Client: The target is a TlpA family protein disulfide reductase from Alphaproteobacteria: MPAALESLLPINPPKVMPKIVFQDPSGAPVTFANFKGKRVMAFFWSASCVPCLKTMTELNQMAEHYGGKAFEVVPISVDSTGSAGAKALLDRQKWPRLRAYADPSRQLATALGITQLPTTILVDTAGRASAVLLGPQPWDSPDFIGSISNLPTPKTN

The starting design is a 73-residue minibinder: MSDEEFLERIIELVSRGEPRRARRLLREYKRAGPGFSAAEQFEKAQRMMRRNGLGDWAFIIQMAQLIYEVARQ

Structure prediction before any mutation:
Amino acid sequence: MPAALESLLPINPPKVMPKIVFQDPSGAPVTFANFKGKRVMAFFWSASCVPCLKTMTELNQMAEHYGGKAFEVVPISVDSTGSAGAKALLDRQKWPRLRAYADPSRQLATALGITQLPTTILVDTAGRASAVLLGPQPWDSPDFIGSISNLPTPKTN
Amino acid sequence: MSDEEFLERIIELVSRGEPRRARRLLREYKRAGPGFSAAEQFEKAQRMMRRNGLGDWAFIIQMAQLIYEVARQ
């Protein structure tokens, strides 16, 4: 799939995620350290991002099948309304597998240099980013998920 | 101009906050080459950025976004 290949960019060596606090679905503080031991798909989106909303139906389906098993799906809204605003939208859209994480100050997105949405960062079990995925993805394709699931898991030293 | 010279200039432009100029130069580089692999270019760019002390997250992701934009066009 040529478009998916051009949109998946490995980060080598894997780079420790910023220690910047964002919001979990309850609005409580969270960092990427809270996900150590799990592979994470950190999906950055906004309610005003049409391509985000179009691909989130597929992301919800993928999260239903794989979330909490092979990896944690962590959708992070960059809207100023925070986790509460994200939850209201996710509920209206009926995406129950997408949890309302948020970065309302955009401190995390800014520190990461994210200026285009959607953007996904694949985070390994040690809390290191191993790849960035740019733009919408074929989240409901088993071949695609197989490809990104084969990314190396870092070894503990 | 060699591949390394192109990428070094592109990295310099990104580091100075001139992404439009960097994009134009990256398009020129893509047109001049026999093949453009976004992943290969990003890997080379990452090594160069590390050697030049530009390992901050913002530069890495900005470069990835730029390479992706050009690869799609």

Where do they meet?

Consultant: Every structure and outcome here is computed rather than measured. The binder's helix 3 follows the target from Glu6 to Pro13. Helix 4 covers a largely hydrophobic patch, including target Ile11, Leu112, Val132 and Leu134, and reaches the target's Gly113–Gln116 loop. Each step mutates the binder and is compared with the parent sequence, the best design so far.

Client: True or false: Gln62→Glu + Tyr68→Ala binds about as well as the parent sequence?

Consultant: False; predicted binding is worse. Tyr68 lies against target Glu6, Ser7 and Leu134 and hydrogen-bonds to the Leu134 backbone, which alanine is too short to match. Position 62 is marginal either way, so the lost ring is the likelier cause.

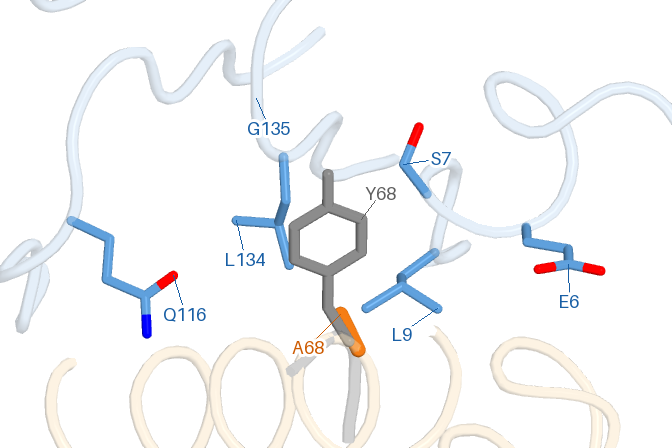
Tyr68→Ala near target Glu6, Ser7 and Leu134, with the old side chain gray, the new one orange and target residues blue. Dashes in these pictures mark polar contacts in a single prediction; the text goes by what most predictions agree on, which may be fewer bonds.

Client: Would binding suffer with Ala38→Leu + Arg50→Asn?

Consultant: Yes, it is predicted to. Leu38 reaches target Leu9 but loses alanine's backbone hydrogen bond to Glu6. The shorter Asn50 gives up arginine's bond to the target's Asn12 backbone and only grazes Pro13. Either could matter.

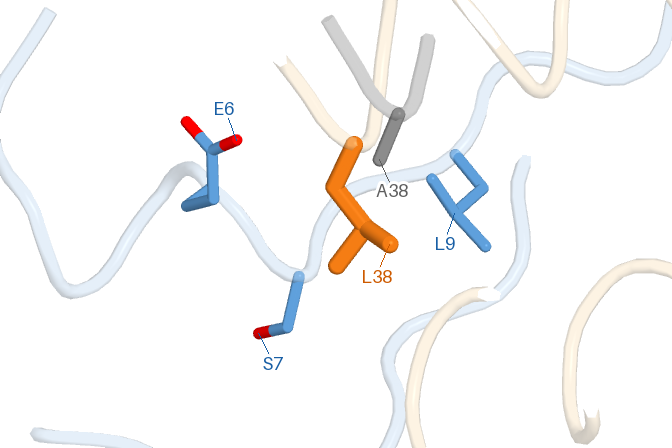
Ala38→Leu beside target Glu6, Ser7 and Leu9.

Client: Is Trp57→Gly + Ala58→Leu + Gln65→Ile a better binder than the parent sequence?

Consultant: No, a far poorer one in the prediction. Trp57 nestles among target Ile11, Lys15, Met17, Pro18, Leu112 and Ala129, a pocket glycine leaves empty. Isoleucine cannot make Gln65's hydrogen bonds to the target loop. New hydrophobic contacts from Leu58 and Ile65 apparently cannot compensate.

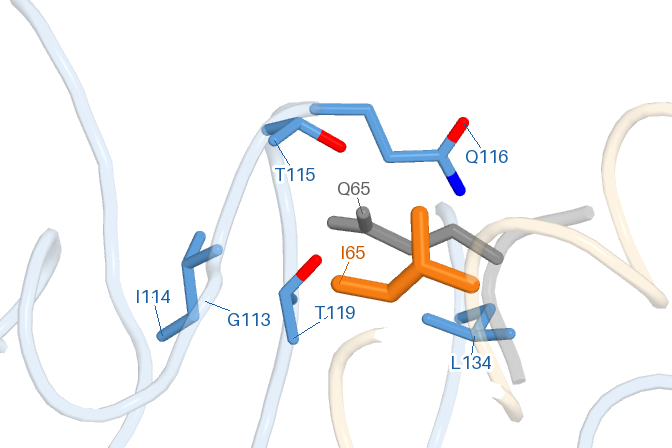
Gln65→Ile beside target Gly113 to Gln116 and Leu134.

Client: Which way does affinity move with Phe42→Tyr + Ala64→Met + Glu69→Asn?

Consultant: Sharply downward, as modelled. Tyr42 keeps target Leu9 but loses phenylalanine's contacts with Pro10 and Ile11. Met64 fills space by target Leu9, Ile11 and Val132, and Asn69 bonds to Gln116, yet Tyr68 loses its backbone bond. The added bulk may unseat the helices.

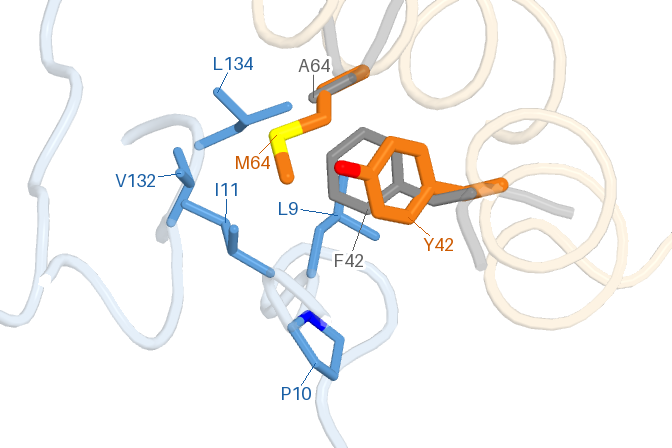
Ala64→Met and Phe42→Tyr near target Leu9, Ile11 and Val132.

Client: What consequence does Arg50→Phe + Glu69→Ala have?

Consultant: Predicted binding weakens. Phenylalanine cannot donate arginine's hydrogen bond to target Asn12 and finds no lasting contact. Glu69 only skims target Gln116 to begin with, so I suspect position 50.

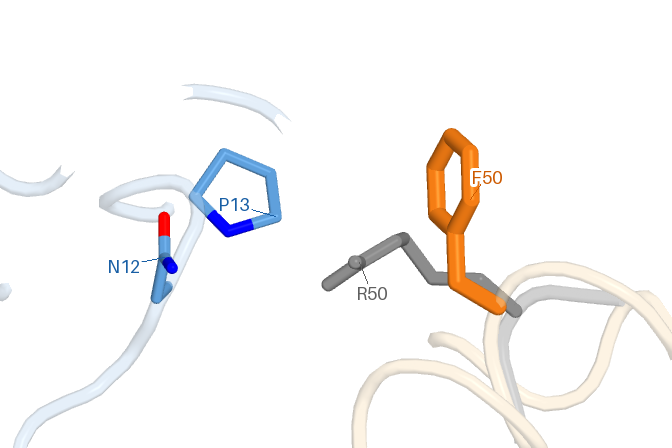
Arg50→Phe near target Asn12 and Pro13.

Client: Say what Gln46→Arg + Ala64→Leu does to the interaction.

Consultant: It loosens the computed interaction greatly. Gln46's amide bonds to the target backbone at Pro10 and Asn12; the longer arginine makes neither bond. Leu64 presses against target Leu9, Val132 and Leu134, but binder Phe42 loses Leu9, which could mean crowding.

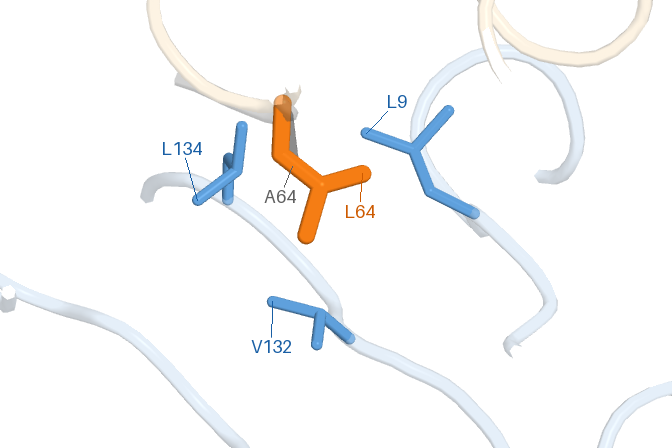
Ala64→Leu among target Leu9, Val132 and Leu134.

Client: Ser37→Thr + Gly55→Asp + Gln62→His and the parent sequence bind about equally. True or false?

Consultant: True, by prediction. Position 55 bonds to target Lys15 through its backbone, which aspartate preserves, while Ser37 and Gln62 have only faint contacts to lose. Binder Ala38 lets go of target Glu6, so that contact seems dispensable.

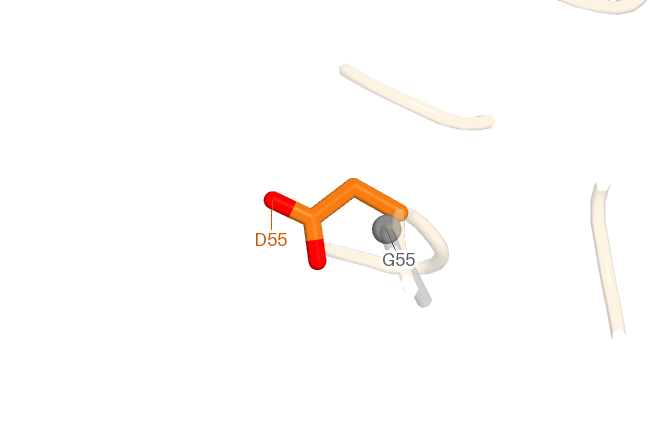
Gly55→Asp, with no target residue close enough to be drawn.

Client: Would Gln46→Arg + Ile60→Lys hurt binding?

Consultant: Yes, predicted binding falls so far that the binder has no reliable placement, leaving no new contacts to read. Ile60 rests against target Lys15, and Gln46 bonds nearby, so adding positive charges here plausibly causes repulsion.

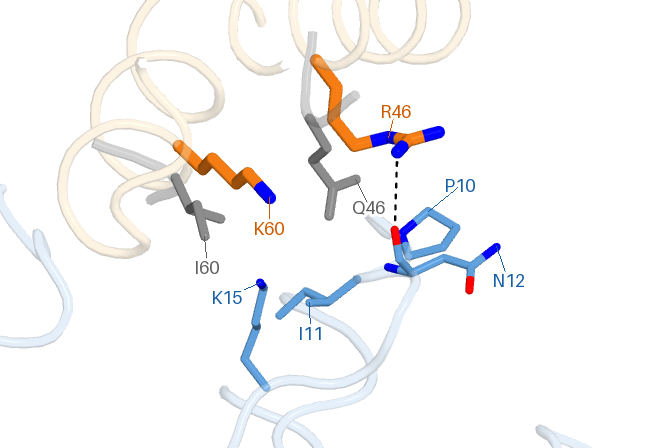
Gln46→Arg and Ile60→Lys near target Pro10, Asn12 and Lys15.

Client: Does Phe36→Tyr + Glu69→Gly outperform the parent sequence?

Consultant: No, they are predicted to be on par. The original residues merely brush target Glu6 and Gln116, and their replacements make no lasting contact. That strengthens my suspicion that losing Arg50 explains the drop with Arg50→Phe + Glu69→Ala.

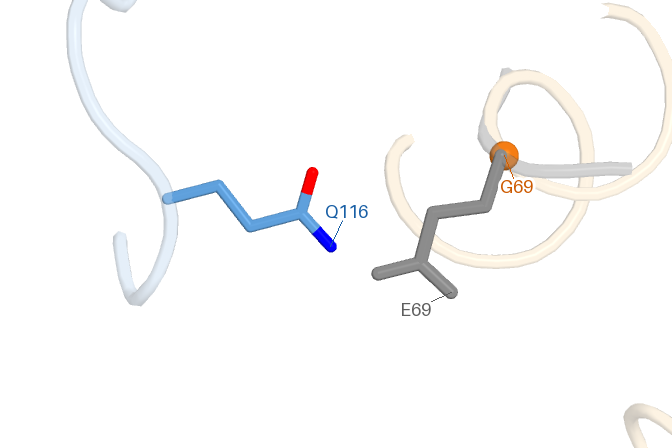
Glu69→Gly near target Gln116.

Client: Where does affinity go with Ala39→Phe + Ile61→Ala + Gln65→Glu?

Consultant: Steeply downward, in the prediction. Ile61 covers target Leu112, Gly113, Ile114 and Val132; alanine retains only Gly113. Glu65 still bonds to target Thr115 but loses the loop's backbone, probably because a carboxylate cannot donate hydrogen bonds. Phe39's contact with target Pro10 seems small compensation.

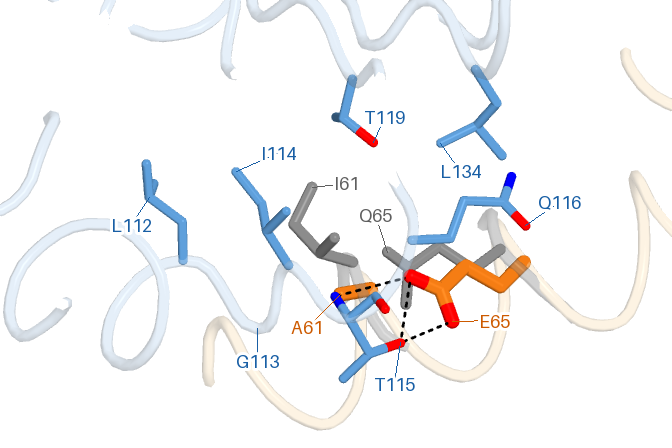
Gln65→Glu and Ile61→Ala beside target Leu112 to Gln116.

Client: What does Gln46→Asn + Trp57→Glu mean for binding?

Consultant: It is expected to weaken. Asn46 keeps the bond to target Asn12 but not Pro10. Glu57 touches only target Lys15, abandoning the hydrophobic pocket and tryptophan's bond to the Val16 backbone, probably the greater loss.

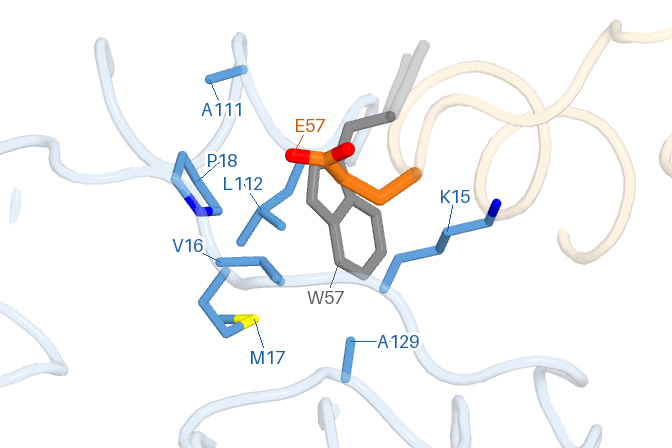
Trp57→Glu near target Lys15, Met17, Pro18 and Leu112.

Client: Tell me how Ala38→His + Arg50→Ile affects the interaction.

Consultant: It loosens the modelled interaction. His38 hardly reaches target Glu6, and Ile50 keeps Pro13 but cannot hydrogen-bond to Asn12. Binder Gln46 and Tyr68 also lose bonds to the target backbone, suggesting a shifted fit.

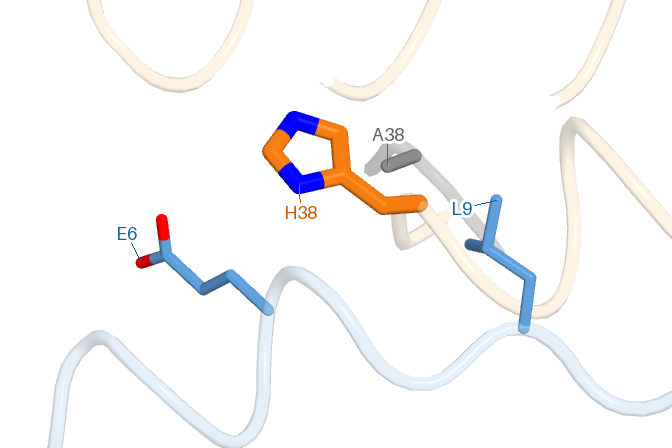
Ala38→His beside target Glu6 and Leu9.

Client: True or false: Ala58→Pro + Ile61→Met binds about like the parent sequence?

Consultant: False; it is predicted to bind better and becomes the parent sequence. Met61 keeps target Gly113, Ile114 and Val132 while releasing Leu112, and binder Gln65 gains Leu134. Pro58 only skims the target. Proline may steady the start of helix 4, or flexible methionine may fit better; the contacts don't settle it.

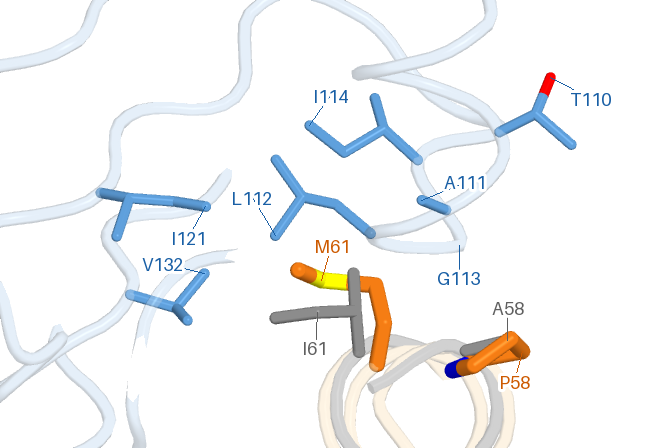
Ile61→Met and Ala58→Pro near target Leu112, Gly113, Ile114 and Val132.

Client: Would binding suffer from Ala39→Gly + Gln46→Asn + Trp57→Tyr?

Consultant: No, it is predicted to hold steady, so the parent sequence stays. Tyr57 preserves much of the pocket packing and bonds to the target backbone at Lys15 and Val16, suggesting another aromatic ring can serve. Asn46 still bonds to target Asn12, while Gly39 loosens the contact with Pro10.

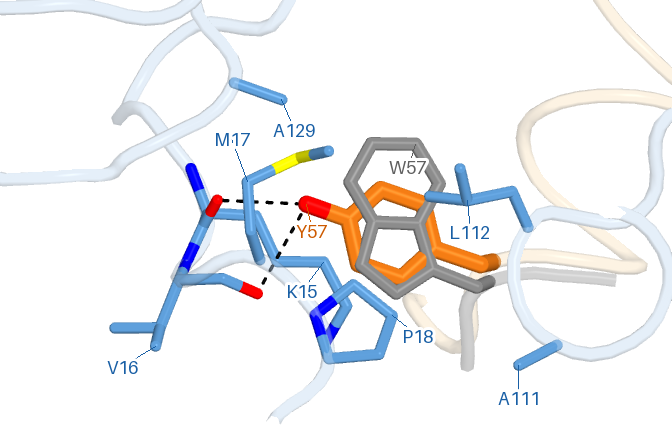
Trp57→Tyr near target Lys15, Val16, Pro18 and Leu112.

Client: Is Phe36→Met + Asp56→Ser + Met61→Arg the better binder?

Consultant: No, it is predicted to be much poorer, with no dependable bound arrangement. Positions 36 and 56 have little target contact in the parent. I infer that the main trouble is arginine's charge where Met61 meets the target's nonpolar Ile114 and Val132.

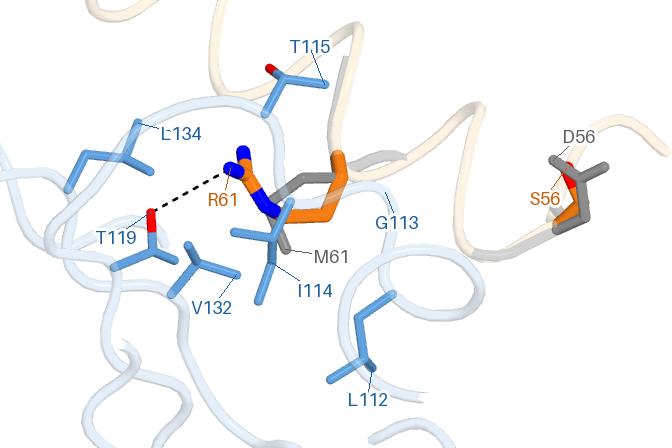
Met61→Arg and Asp56→Ser, with target Leu112, Ile114 and Val132.

Client: Which direction does affinity take with Gln46→Trp + Pro58→Leu?

Consultant: Neither; computed affinity stays put. Trp46 trades glutamine's bonds for one to the target's Pro13 backbone and lies against Ile11, Asn12 and Lys15. Leu58 makes no lasting contact. Gains may offset losses, so neither mutation is necessarily neutral alone.

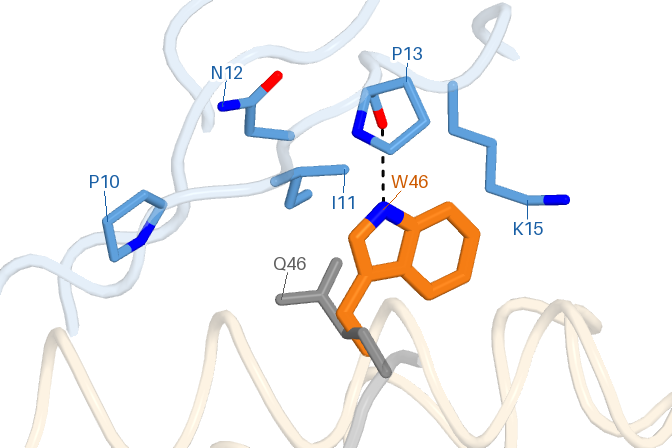
Gln46→Trp beside target Pro10 to Pro13 and Lys15.

Client: What follows from Arg47→Glu + Ala71→Asn?

Consultant: Predicted binding is essentially unchanged. Position 47 has no lasting target contact with either charge, and Asn71 loses only a glancing touch on target Glu6. Both appear peripheral.

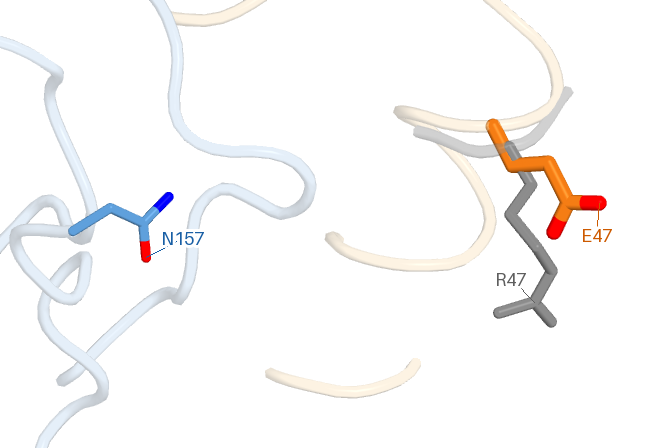
Arg47→Glu near target Asn157.

Client: Say what Gly33→Thr + Ala39→Pro + Ile60→Leu does to the interaction.

Consultant: It tightens the predicted interaction, and this becomes the parent sequence. Pro39 sits against target Glu6 and Leu9, where alanine meets Pro10. Leu60 keeps target Lys15 and adds Ile11, while position 33 stays out of contact. Binder Ala38 regains its bond to Glu6. Closer nonpolar packing is a plausible reason, though no mutation is isolated.

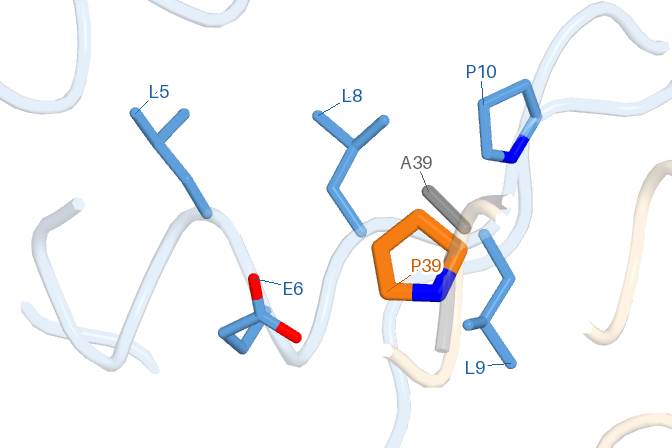
Ala39→Pro near target Glu6, Leu9 and Pro10.

Client: Pro39→His + Leu60→Glu binds about as well as the parent sequence. True or false?

Consultant: False; predicted binding is worse. His39 bonds to the target's Leu8 backbone and Glu60 forms a salt bridge with Lys15, but their predecessors' packing on Glu6, Leu9 and Ile11 disappears. Exposed polar pairs compete with water and may not repay that loss.

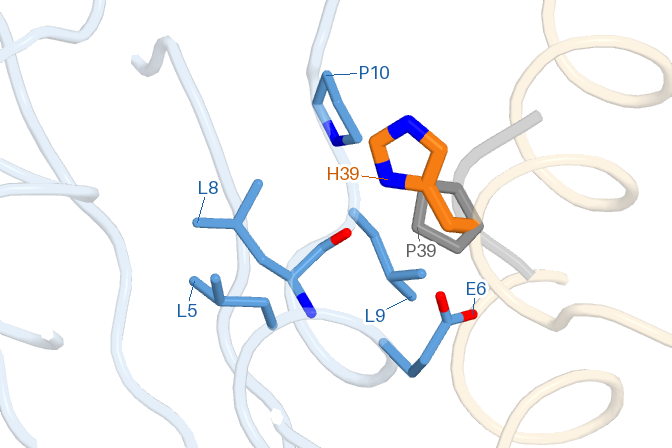
Pro39→His near target Glu6, Leu8, Leu9 and Pro10.

Client: Which design is best overall?

Consultant: The one carrying Gly33→Thr + Ala39→Pro + Ala58→Pro + Ile60→Leu + Ile61→Met. It has a confidently modelled interface and is predicted to bind far better than the start.

Its sequence is: MSDEEFLERIIELVSRGEPRRARRLLREYKRATPGFSAPEQFEKAQRMMRRNGLGDWPFLMQMAQLIYEVARQ

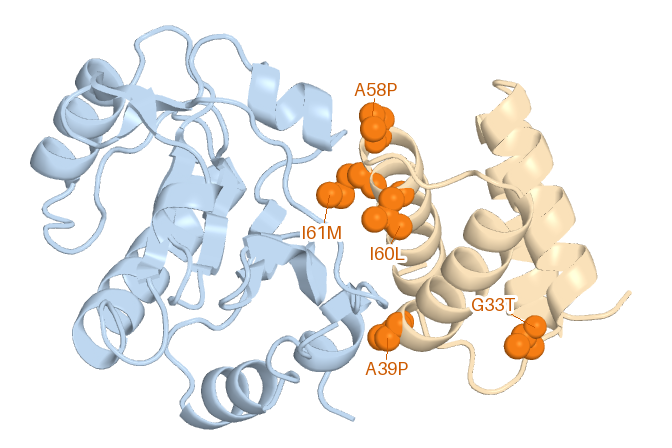
The final complex, target pale blue and binder pale orange, with side chains that differ from the start as orange spheres.

Client: So what does this target want from a binder?

Consultant: The predictions favor a hydrophobic center bordered by hydrogen bonds to the target backbone, though every step combines mutations, so individual roles are inferred. On helix 4, that means tryptophan or tyrosine at 57 for the pocket by target Pro18 and Leu112, leucine at 60 against Ile11 and Lys15, and methionine at 61 over Ile114 and Val132. Gln65 supplies an amide for the target loop, and Tyr68 a ring against Leu134.

On helix 3, they favor Pro39 and Phe42 against target Leu9, an uncharged hydrogen-bond donor at 46, and Arg50 reaching toward Asn12 and Pro13. Binder positions 36, 47, 62, 69 and 71 look tolerant.

They disfavor charges at binder positions 46, 57, 60 and 61, shrinking 57, 61 or 68 to glycine or alanine, and enlarging Ala38 or Ala64, even when the larger side chain adds contacts.